# Designing a minibinder for an Aeropyrum Mut7-C RNAse domain-containing protein

The target was a Mut7-C RNAse domain-containing protein from Aeropyrum.

Target sequence: MGRRGDKEIGEARFIVDSMLGSLAKWLRLMGYDTLYSRTYSDWQILRIAKSSGRIIVTRDRWLHSKARKMGLKSIYIESLSTEERLAELSAKAGLDLRLEPERSRCPICNGVLEPVDKEAVRDRVPEATYRVVDKFYVCTRCGKVYWEGAHWRNMRKTLEEAIKLSRLRRS

Starting binder sequence: MEEELANMTDEEAREFFREMLESPGVDPDLEDFEYSDELDELLTKYGVSPMALTYSDMLADFMEYVNELRRSR

Predicted complex (target, then binder):
């Protein structure tokens, strides 16, 4: 086994504390199986992490300390901005900062996304959106329709900045 | 409503979007939103993908939608 370890995209699994909802959605969009709920208590997070082997991601110092005393995997996030949090997480967890729609998970329910023929969703999106968007995806769990629009280009710019920041943290 | 949006200036369209999201209580300064079926339907109706994570990302989708309405006049 190499010292860096070889990792397939989507292999690491997470559980994220309630304060980091935006980061949880980012992890899902980057293809990582990520549990998150606004209603999870610290105790529930610890119990789920223990039974599942998921990595805890938290800004709560007490939760992080408790998890480590229990021998659980835990990452403490100190940064405040999205780009810095993604960079910090990448550096601490060794995960790839990639946004590949074919490998994304639903940001709302964590289900796997599948590409769909554009014609199959014609009646589920506005005609104007249908005309300008070429690629659509559907969550296999909740059924919501997603697409690559202007938001996706913005998110790629955010990710590019996070990658740059991640390299600075490593050097 | 689409004809009205197509005839708005960019500033008017951005203000429309801000006002539309006030009803469901979306705060433009927050980085995280609680999605509901009602919010999802509203966003989708106006060309905003549920993958949009921030207000700025939602607005970008919306303005692309408005631009397409303009082109289709």
């Amino acid at each position: 086994m190499g010292r860096r370890g070889d990792k397939e995209i989507g292999e690491a699994r997470f559980i994220v504390d309630s304060m980091l909802g935006s980061l949880a959605k980012w992890l899902r969009l980057m293809g990582y199986d990520t549990l998150y709920s606004r209603t999870y208590s610290d105790w529930q997070i610890l119990r789920i992490a223990k039974s599942s082997g998921r990595i805890i991601v938290t800004r709560d110092r007490w939760l992080h300390s408790k998890a480590r005393k229990m021998g659980l995997k835990s990452i403490y996030i100190e940064s405040l901005s999205t780009e810095e949090r993604l960079a910090e997480l990448s550096a601490k967890a060794g995960l790839d900062l990639r946004l590949e729609p074919e490998r994304s998970r639903c940001p709302i329910c964590n289900g796997v996304l599948e590409p769909v023929d554009k014609e199959a969703v014609r009646d589920r999106v506005p005609e104007a959106t249908y005309r300008v968007v070429d690629k659509f995806y559907v969550c296999t769990r909740c059924g919501k329709v997603y697409w690559e629009g202007a938001h996706w280009r913005n998110m790629r710019k955010t990710l590019e900045e996070a990658i740059k920041l991640s390299r600075l943290r490593r050097s | 409503m689409e004809e009205e949006l197509a005839n708005m200036t960019d500033e008017e369209a951005r203000e429309f979007f801000r006002e539309m999201l006030e009803s469901p209580g979306v705060d433009p300064d927050l980085e995280d939103f609680e999605y509901s079926d009602e919010l999802d339907e509203l966003l989708t109706k106006y060309g905003v993908s549920p993958m949009a994570l921030t207000y700025s990302d939602m607005l970008a989708d919306f303005m692309e939608y408005v631009n397409e309405l303009r082109r289709s006049r």

All structures and mutational effects described here were predicted by computation, and none was measured in an experiment.

## The central loop and its surroundings

Trial 1 introduced M51S in the binder's central loop and A60D in its fourth helix, and the variant outperformed the starting design in silico. Met51 had rested against target Leu29, Tyr146 and Trp152. The smaller serine gave up Trp152 but added a hydrogen bond to target His151. Asp60 stayed against target Ala150, as alanine had, and formed a hydrogen bond to target Asn154, which binder Asp57 ceased to do. Binder Asp61 also came into contact with target Gly149. Short polar side chains appeared to suit these partners, although the gain could not be assigned to either mutation. Both were kept in the parent sequence, the best design so far and the basis for the next trial.

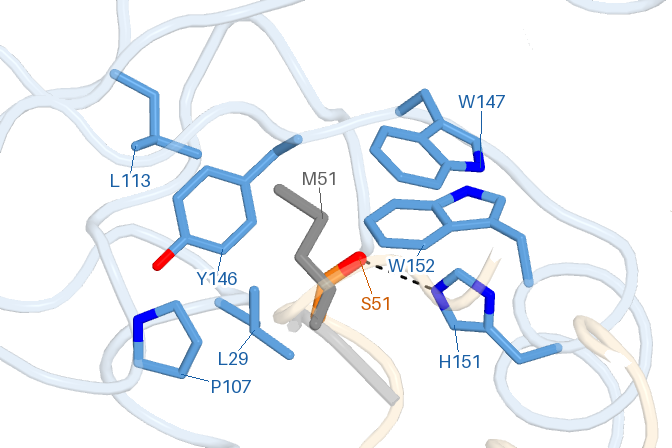
M51S is shown with the old side chain in gray, the new one in orange, and target residues including Leu29, Tyr146, His151 and Trp152 in blue. Here and below, any dashes link polar atoms that lie close in one sampled model; the text goes by what most predictions agree on, which may be fewer bonds.

In trial 2, the central loop mutations G47Y and P50F were predicted to be very harmful. Gly47 had only grazed target Pro126, Thr129 and Trp147, while Pro50 had lain against target Val145 and Tyr146. The variant could not be placed reliably on the target, so its contacts were unknown. Glycine permits unusual backbone angles and proline restricts them, so replacing both with aromatic residues may have altered the shape of the loop.

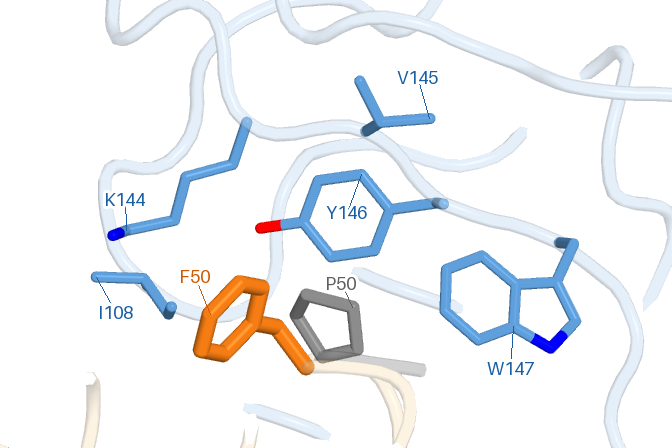
P50F is shown near target Val145, Tyr146 and Trp147.

Trial 3 paired F33Y, in the loop preceding helix 3, with K45R in that helix, a combination predicted to be harmless but of no clear benefit. Tyr33 retained the backbone hydrogen bond that Phe33 had made to target Lys25, an interaction that does not directly involve the ring. Arg45, like the lysine before it, only brushed target Pro126. These conservative mutations were not carried forward.

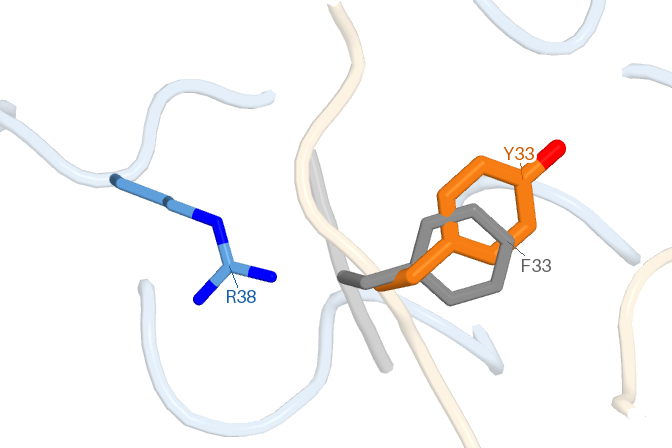
F33Y is shown with target Arg38.

With P50W and S51W in the central loop, the trial 4 variant greatly underperformed the parent sequence in silico. Pro50 and Ser51 had both contacted target Tyr146, and the serine had also bonded to target His151. No dependable model of the new complex emerged. Adjacent tryptophans were probably too bulky for a loop lying this close to the target, and they also removed the proline's rigidity and the serine's hydroxyl.

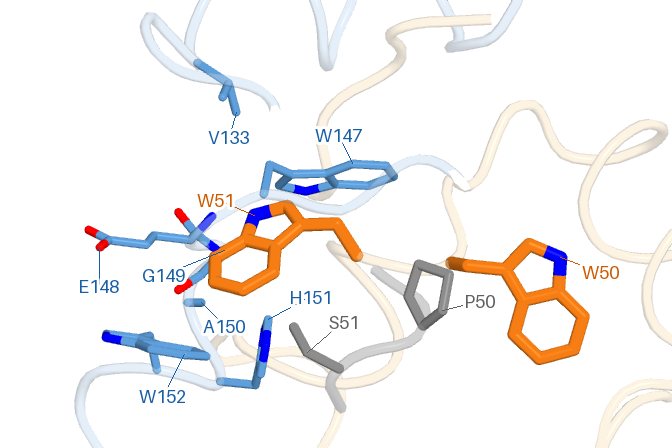
P50W and S51W are overlaid on the parent's pose beside target Trp147, His151 and Trp152.

Trial 5 combined L53V in the central loop with D61N in helix 4 and was predicted to be strongly harmful. Leu53 had reached target Lys25, Trp26, Leu29, Pro107 and Met155, a largely hydrophobic patch, whereas the shorter valine reached only Lys25. Asn61 still touched and hydrogen-bonded to target His151, but lost the aspartate's contact with Gly149 and its bonds to the target backbone at Ala150 and His151. The binder also shifted, separating its Asp32 from target Lys25 and its Ser51 from target Leu29. Either poorer hydrophobic coverage or the loss of a carboxylate, a good acceptor for backbone NH groups, could explain why such modest chemical changes cost so much.

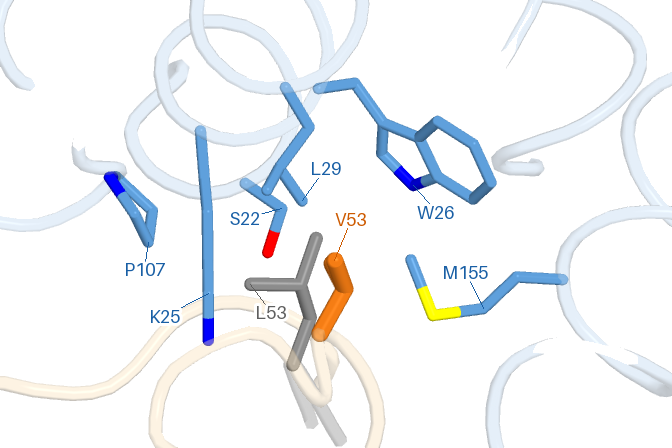
L53V is shown among target Lys25, Trp26, Leu29, Pro107 and Met155.

The central loop mutations of trial 6, V48Y and S51V, underperformed by a wide margin in silico. Val48 had made only marginal contact with target Trp147, while Ser51 had bonded to target His151. The variant's position on the target was uncertain. Valine lacks a hydroxyl, but so did the larger methionine tolerated in the starting design, so neither polarity nor size at position 51 was a sufficient explanation. Valine's branching near the backbone, or the bulk of Tyr48, may have disturbed the loop.

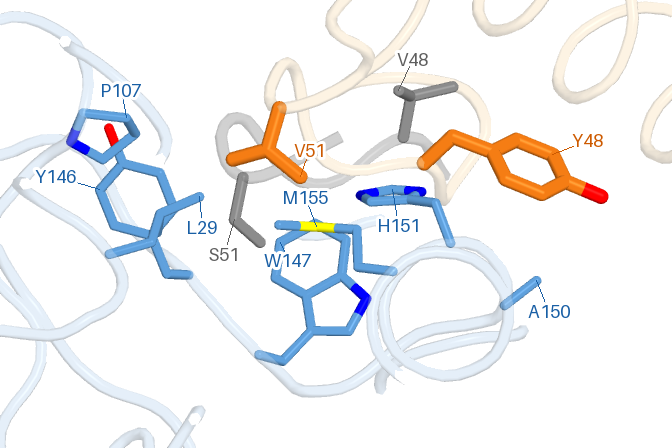
V48Y and S51V are shown with target Leu29, Tyr146, Trp147 and His151.

## The helices on either side

Trial 7 made D40V in helix 3 and D61I in helix 4, and the predicted effect was severely harmful. Asp40 had formed a salt bridge with target Lys144, and Asp61 had bonded to the target backbone at Ala150 and His151. The variant had no well-defined placement. Because valine and isoleucine side chains offer neither charge nor hydrogen bonds, the result suggested that at least one of these polar sites was important.

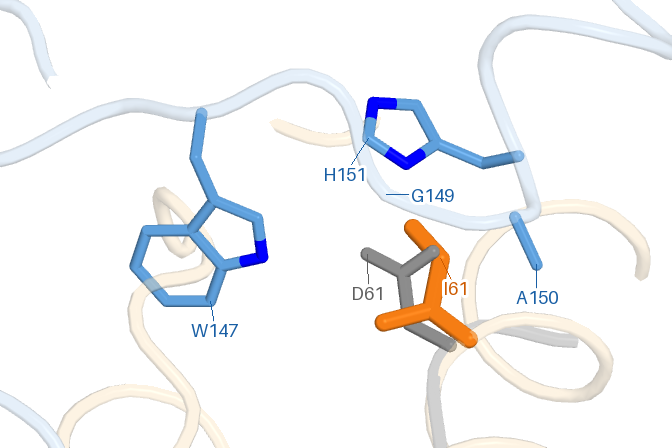
D61I is overlaid on the parent's pose near target Gly149, Ala150 and His151.

In trial 8, helix 4 received D60Y and L69W, and the design heavily underperformed its parent in silico. Asp60 had touched target Ala150 and bonded to target Asn154, while Leu69 had leaned on target Ala128. The new complex was too uncertain to inspect. Where a helix faces alanines, the two backbones can approach closely, so there may have been little room for large rings.

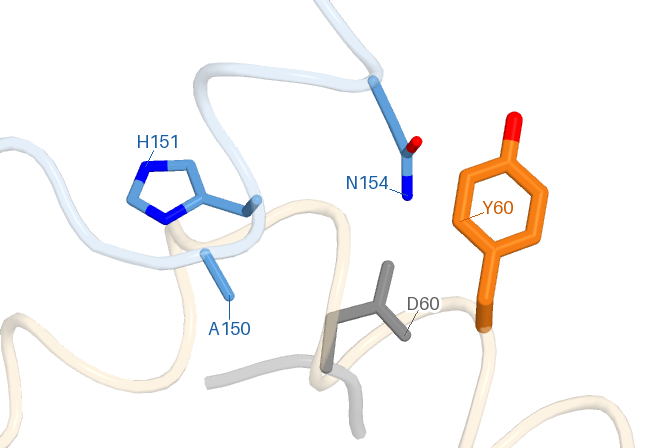
D60Y is overlaid on the parent's pose with target Ala150, His151 and Asn154.

## The loops flanking helix 3

Trial 9 placed D32Q and Y35H in the loop before helix 3, and the pair was predicted to be helpful. Asp32 had touched target Gly21 and formed salt bridges with target Lys25 and Arg38. The neutral, longer glutamine instead lay against target Ser22 and hydrogen-bonded to the backbone of Gly21 and Ser22. His35 kept the tyrosine's contact with target Ile108. Elsewhere, binder Asp57 regained its bond to target Asn154, and binder Leu53 lost contact with target Pro107. Exposed salt bridges often contribute little because water competes for the charges, which may explain why these were dispensable. Both mutations entered the parent sequence, their separate effects unknown.

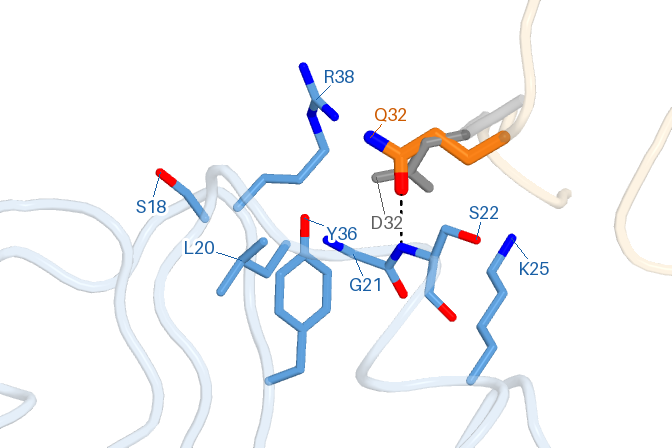
D32Q is shown beside target Gly21, Ser22, Lys25 and Arg38.

D40M in helix 3 and S49D in the central loop, tested in trial 10, were predicted to be highly harmful. Asp40 had paired with target Lys144, and Ser49 had nestled against target Trp147 while bonding to its backbone. Modelling gave no trustworthy arrangement for the variant. Methionine could not preserve the salt bridge, and a charge at position 49 may have been costly so close to the target backbone.

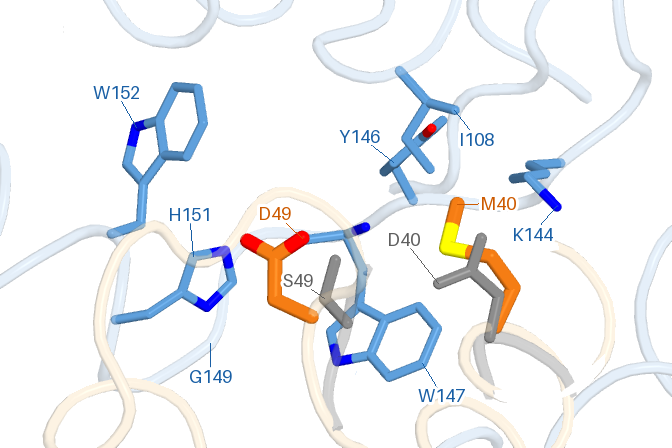
D40M and S49D are overlaid on the parent's pose near target Lys144, Tyr146 and Trp147.

Trial 11 brought A52D to the central loop and L69F to helix 4, giving a variant that underperformed drastically in silico. Ala52 had sat against target His151 and Leu69 against target Ala128, but the contacts of their replacements could not be established. Aspartate may have crowded a close contact or partly buried a charge. Alternatively, an aromatic residue at position 69, also present in trial 8, may have been responsible.

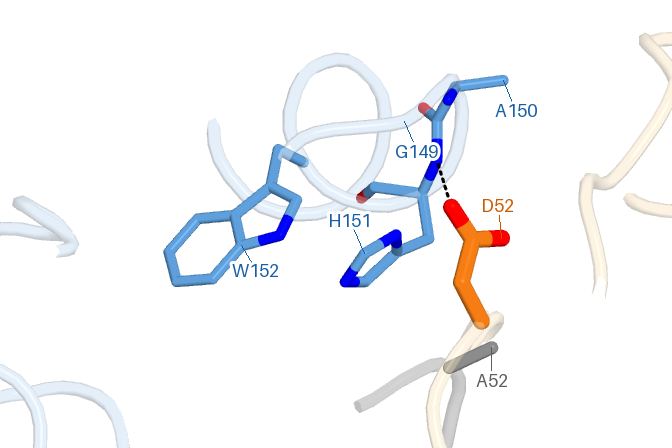
A52D is shown with target Gly149, Ala150, His151 and Trp152.

In trial 12, the loop mutations F33W and L53F left the design about level with its parent in silico. Trp33 lost the backbone bond to target Lys25 and found no consistent partner, and binder Gln32 lost its bond to target Ser22. Phe53 kept the leucine's contacts with target Lys25, Trp26, Leu29 and Met155 and added Ser22. This patch therefore seemed to accept a larger hydrophobic residue, although a gain at one position could have masked a loss at the other. The parent sequence was retained.

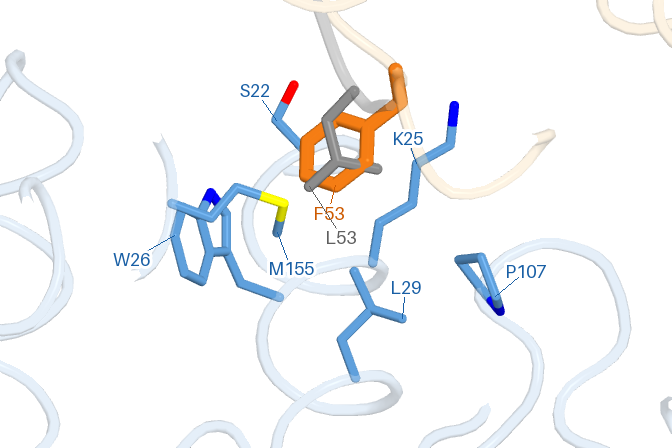
L53F is shown among target Ser22, Lys25, Trp26, Leu29 and Met155.

Trial 13 joined the reversion Q32D to S49N in the central loop, with an effect predicted to be essentially neutral. Asp32 traded the glutamine's backbone bonds for its former salt bridges to target Lys25 and Arg38, while binder Glu34 lost its own bridge to Arg38, as though the acids competed. Asn49 preserved the serine's interactions with target Trp147 and also reached target Tyr146. The result cautioned against crediting Gln32 alone for trial 9, and neither mutation was adopted.

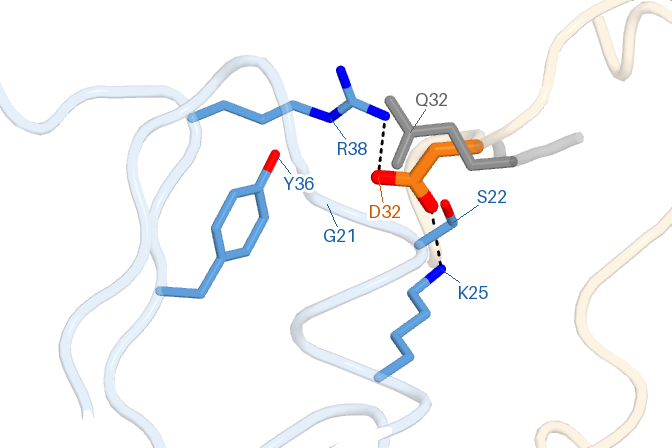
Q32D is shown near target Gly21, Ser22, Lys25 and Arg38.

For the loop mutations E34D and A52K in trial 14, the prediction was a large harmful effect. Glu34 had formed a salt bridge with target Arg38, and Ala52 had contacted target His151. No reliable binding geometry was found. The shorter aspartate may have fallen short of Arg38, but trial 13 had lost that bridge without a net penalty. Together with trial 11, this pointed tentatively to position 52 being unsuited to larger, charged residues.

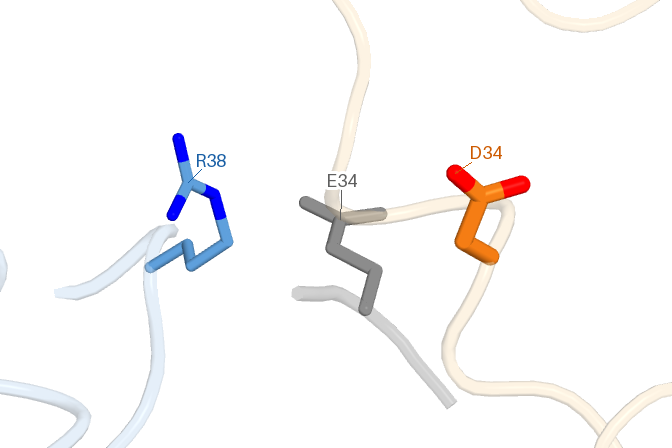
E34D is overlaid on the parent's pose beside target Arg38.

## Helix 3 and its neighbours

Trial 15 introduced F33P in the loop before helix 3 and T44V within the helix, and the variant outperformed the parent sequence in silico. Pro33 gave up the backbone bond to target Lys25 and scarcely met that residue, while binder Ser51 lost contact with target Leu29. Val44 lay against target Val125 and Trp147, just as threonine had. The contacts alone did not explain the gain. Exchanging a hydroxyl for a methyl group plausibly suited these nonpolar neighbours, and proline may have stiffened the loop. Both mutations were carried forward.

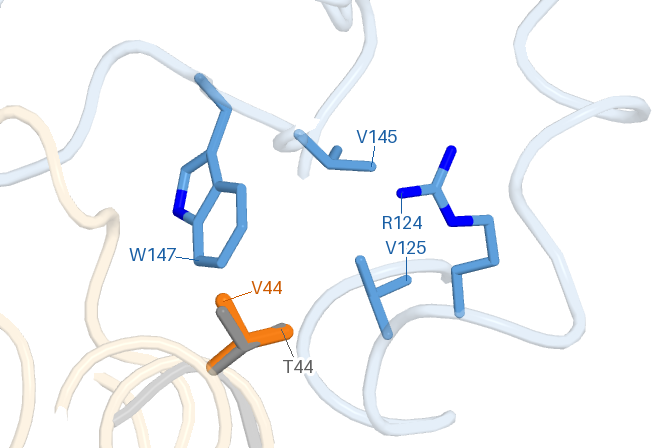
T44V is shown with target Arg124, Val125, Val145 and Trp147.

In trial 16, D40N in helix 3 and Y65F in helix 4 were predicted to be harmful. Asn40 still touched target Lys144 but could not form the salt bridge. Phe65 retained the tyrosine's contacts with target Pro126 and Ala128, and binder Ser51 regained target Leu29. The lost charge was the likelier cause, consistent with trials 7 and 10, although removal of the tyrosine hydroxyl was not tested separately. Neither mutation was kept.

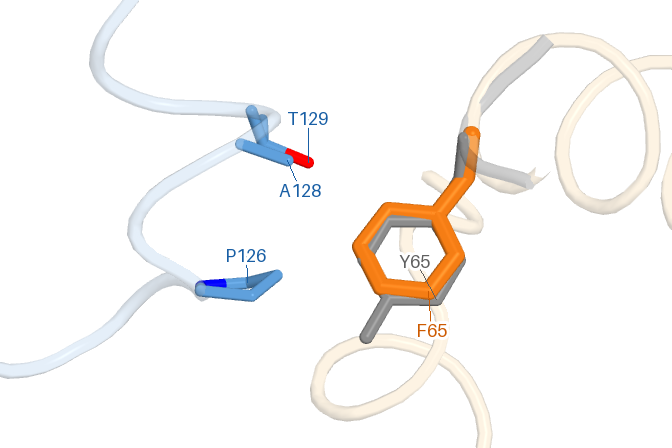
Y65F is shown beside target Pro126, Ala128 and Thr129.

## The complete interface

The best design came from trial 15. It carried D32Q, F33P, Y35H, T44V, M51S and A60D, and it greatly outperformed the starting design in silico, with a confidently predicted interface.

Final binder sequence: MEEELANMTDEEAREFFREMLESPGVDPDLEQPEHSDELDELLVKYGVSPSALTYSDMLDDFMEYVNELRRSR

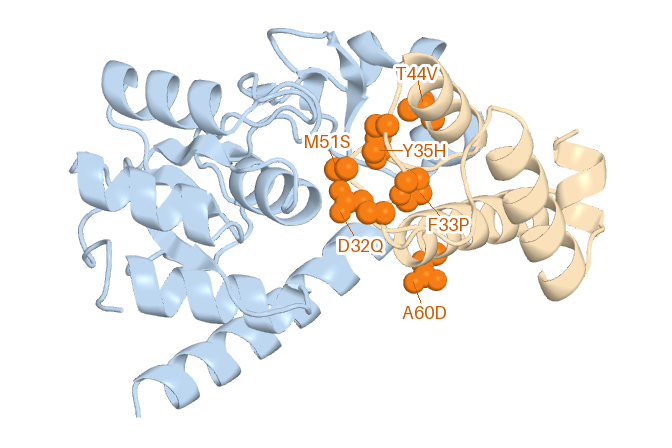
The final complex is shown with the target in pale blue, the binder in pale orange, and side chains that differ from the start as orange spheres.

Because mutations were always paired, the preferences of individual positions remained inferences. In the binder's central loop, the predictions favored a substantial hydrophobic residue at 53, leucine or phenylalanine, against target Trp26, Leu29 and Met155. They also favored compact residues along target Tyr146, Trp147 and His151: serine or asparagine at 49, proline at 50, serine at 51 and alanine at 52.

In the binder's helices, the predictions favored aspartate at 40 for target Lys144, valine at 44 for target Val125 and Trp147, and aspartate at 61 for the target backbone at Ala150 and His151. Binder Asp57 and Asp60 bonded to target Asn154, while binder Glu64 and Glu68, which were never varied, paired with target Arg153 and Arg131. Binder positions 32 and 33 were comparatively permissive. The changes to avoid, on these predictions, were removing the charge at 40 or 61, shortening the side chain at 53, placing a charge at 49 or 52, and introducing aromatic residues at 47, 48, 50, 51, 60 or 69.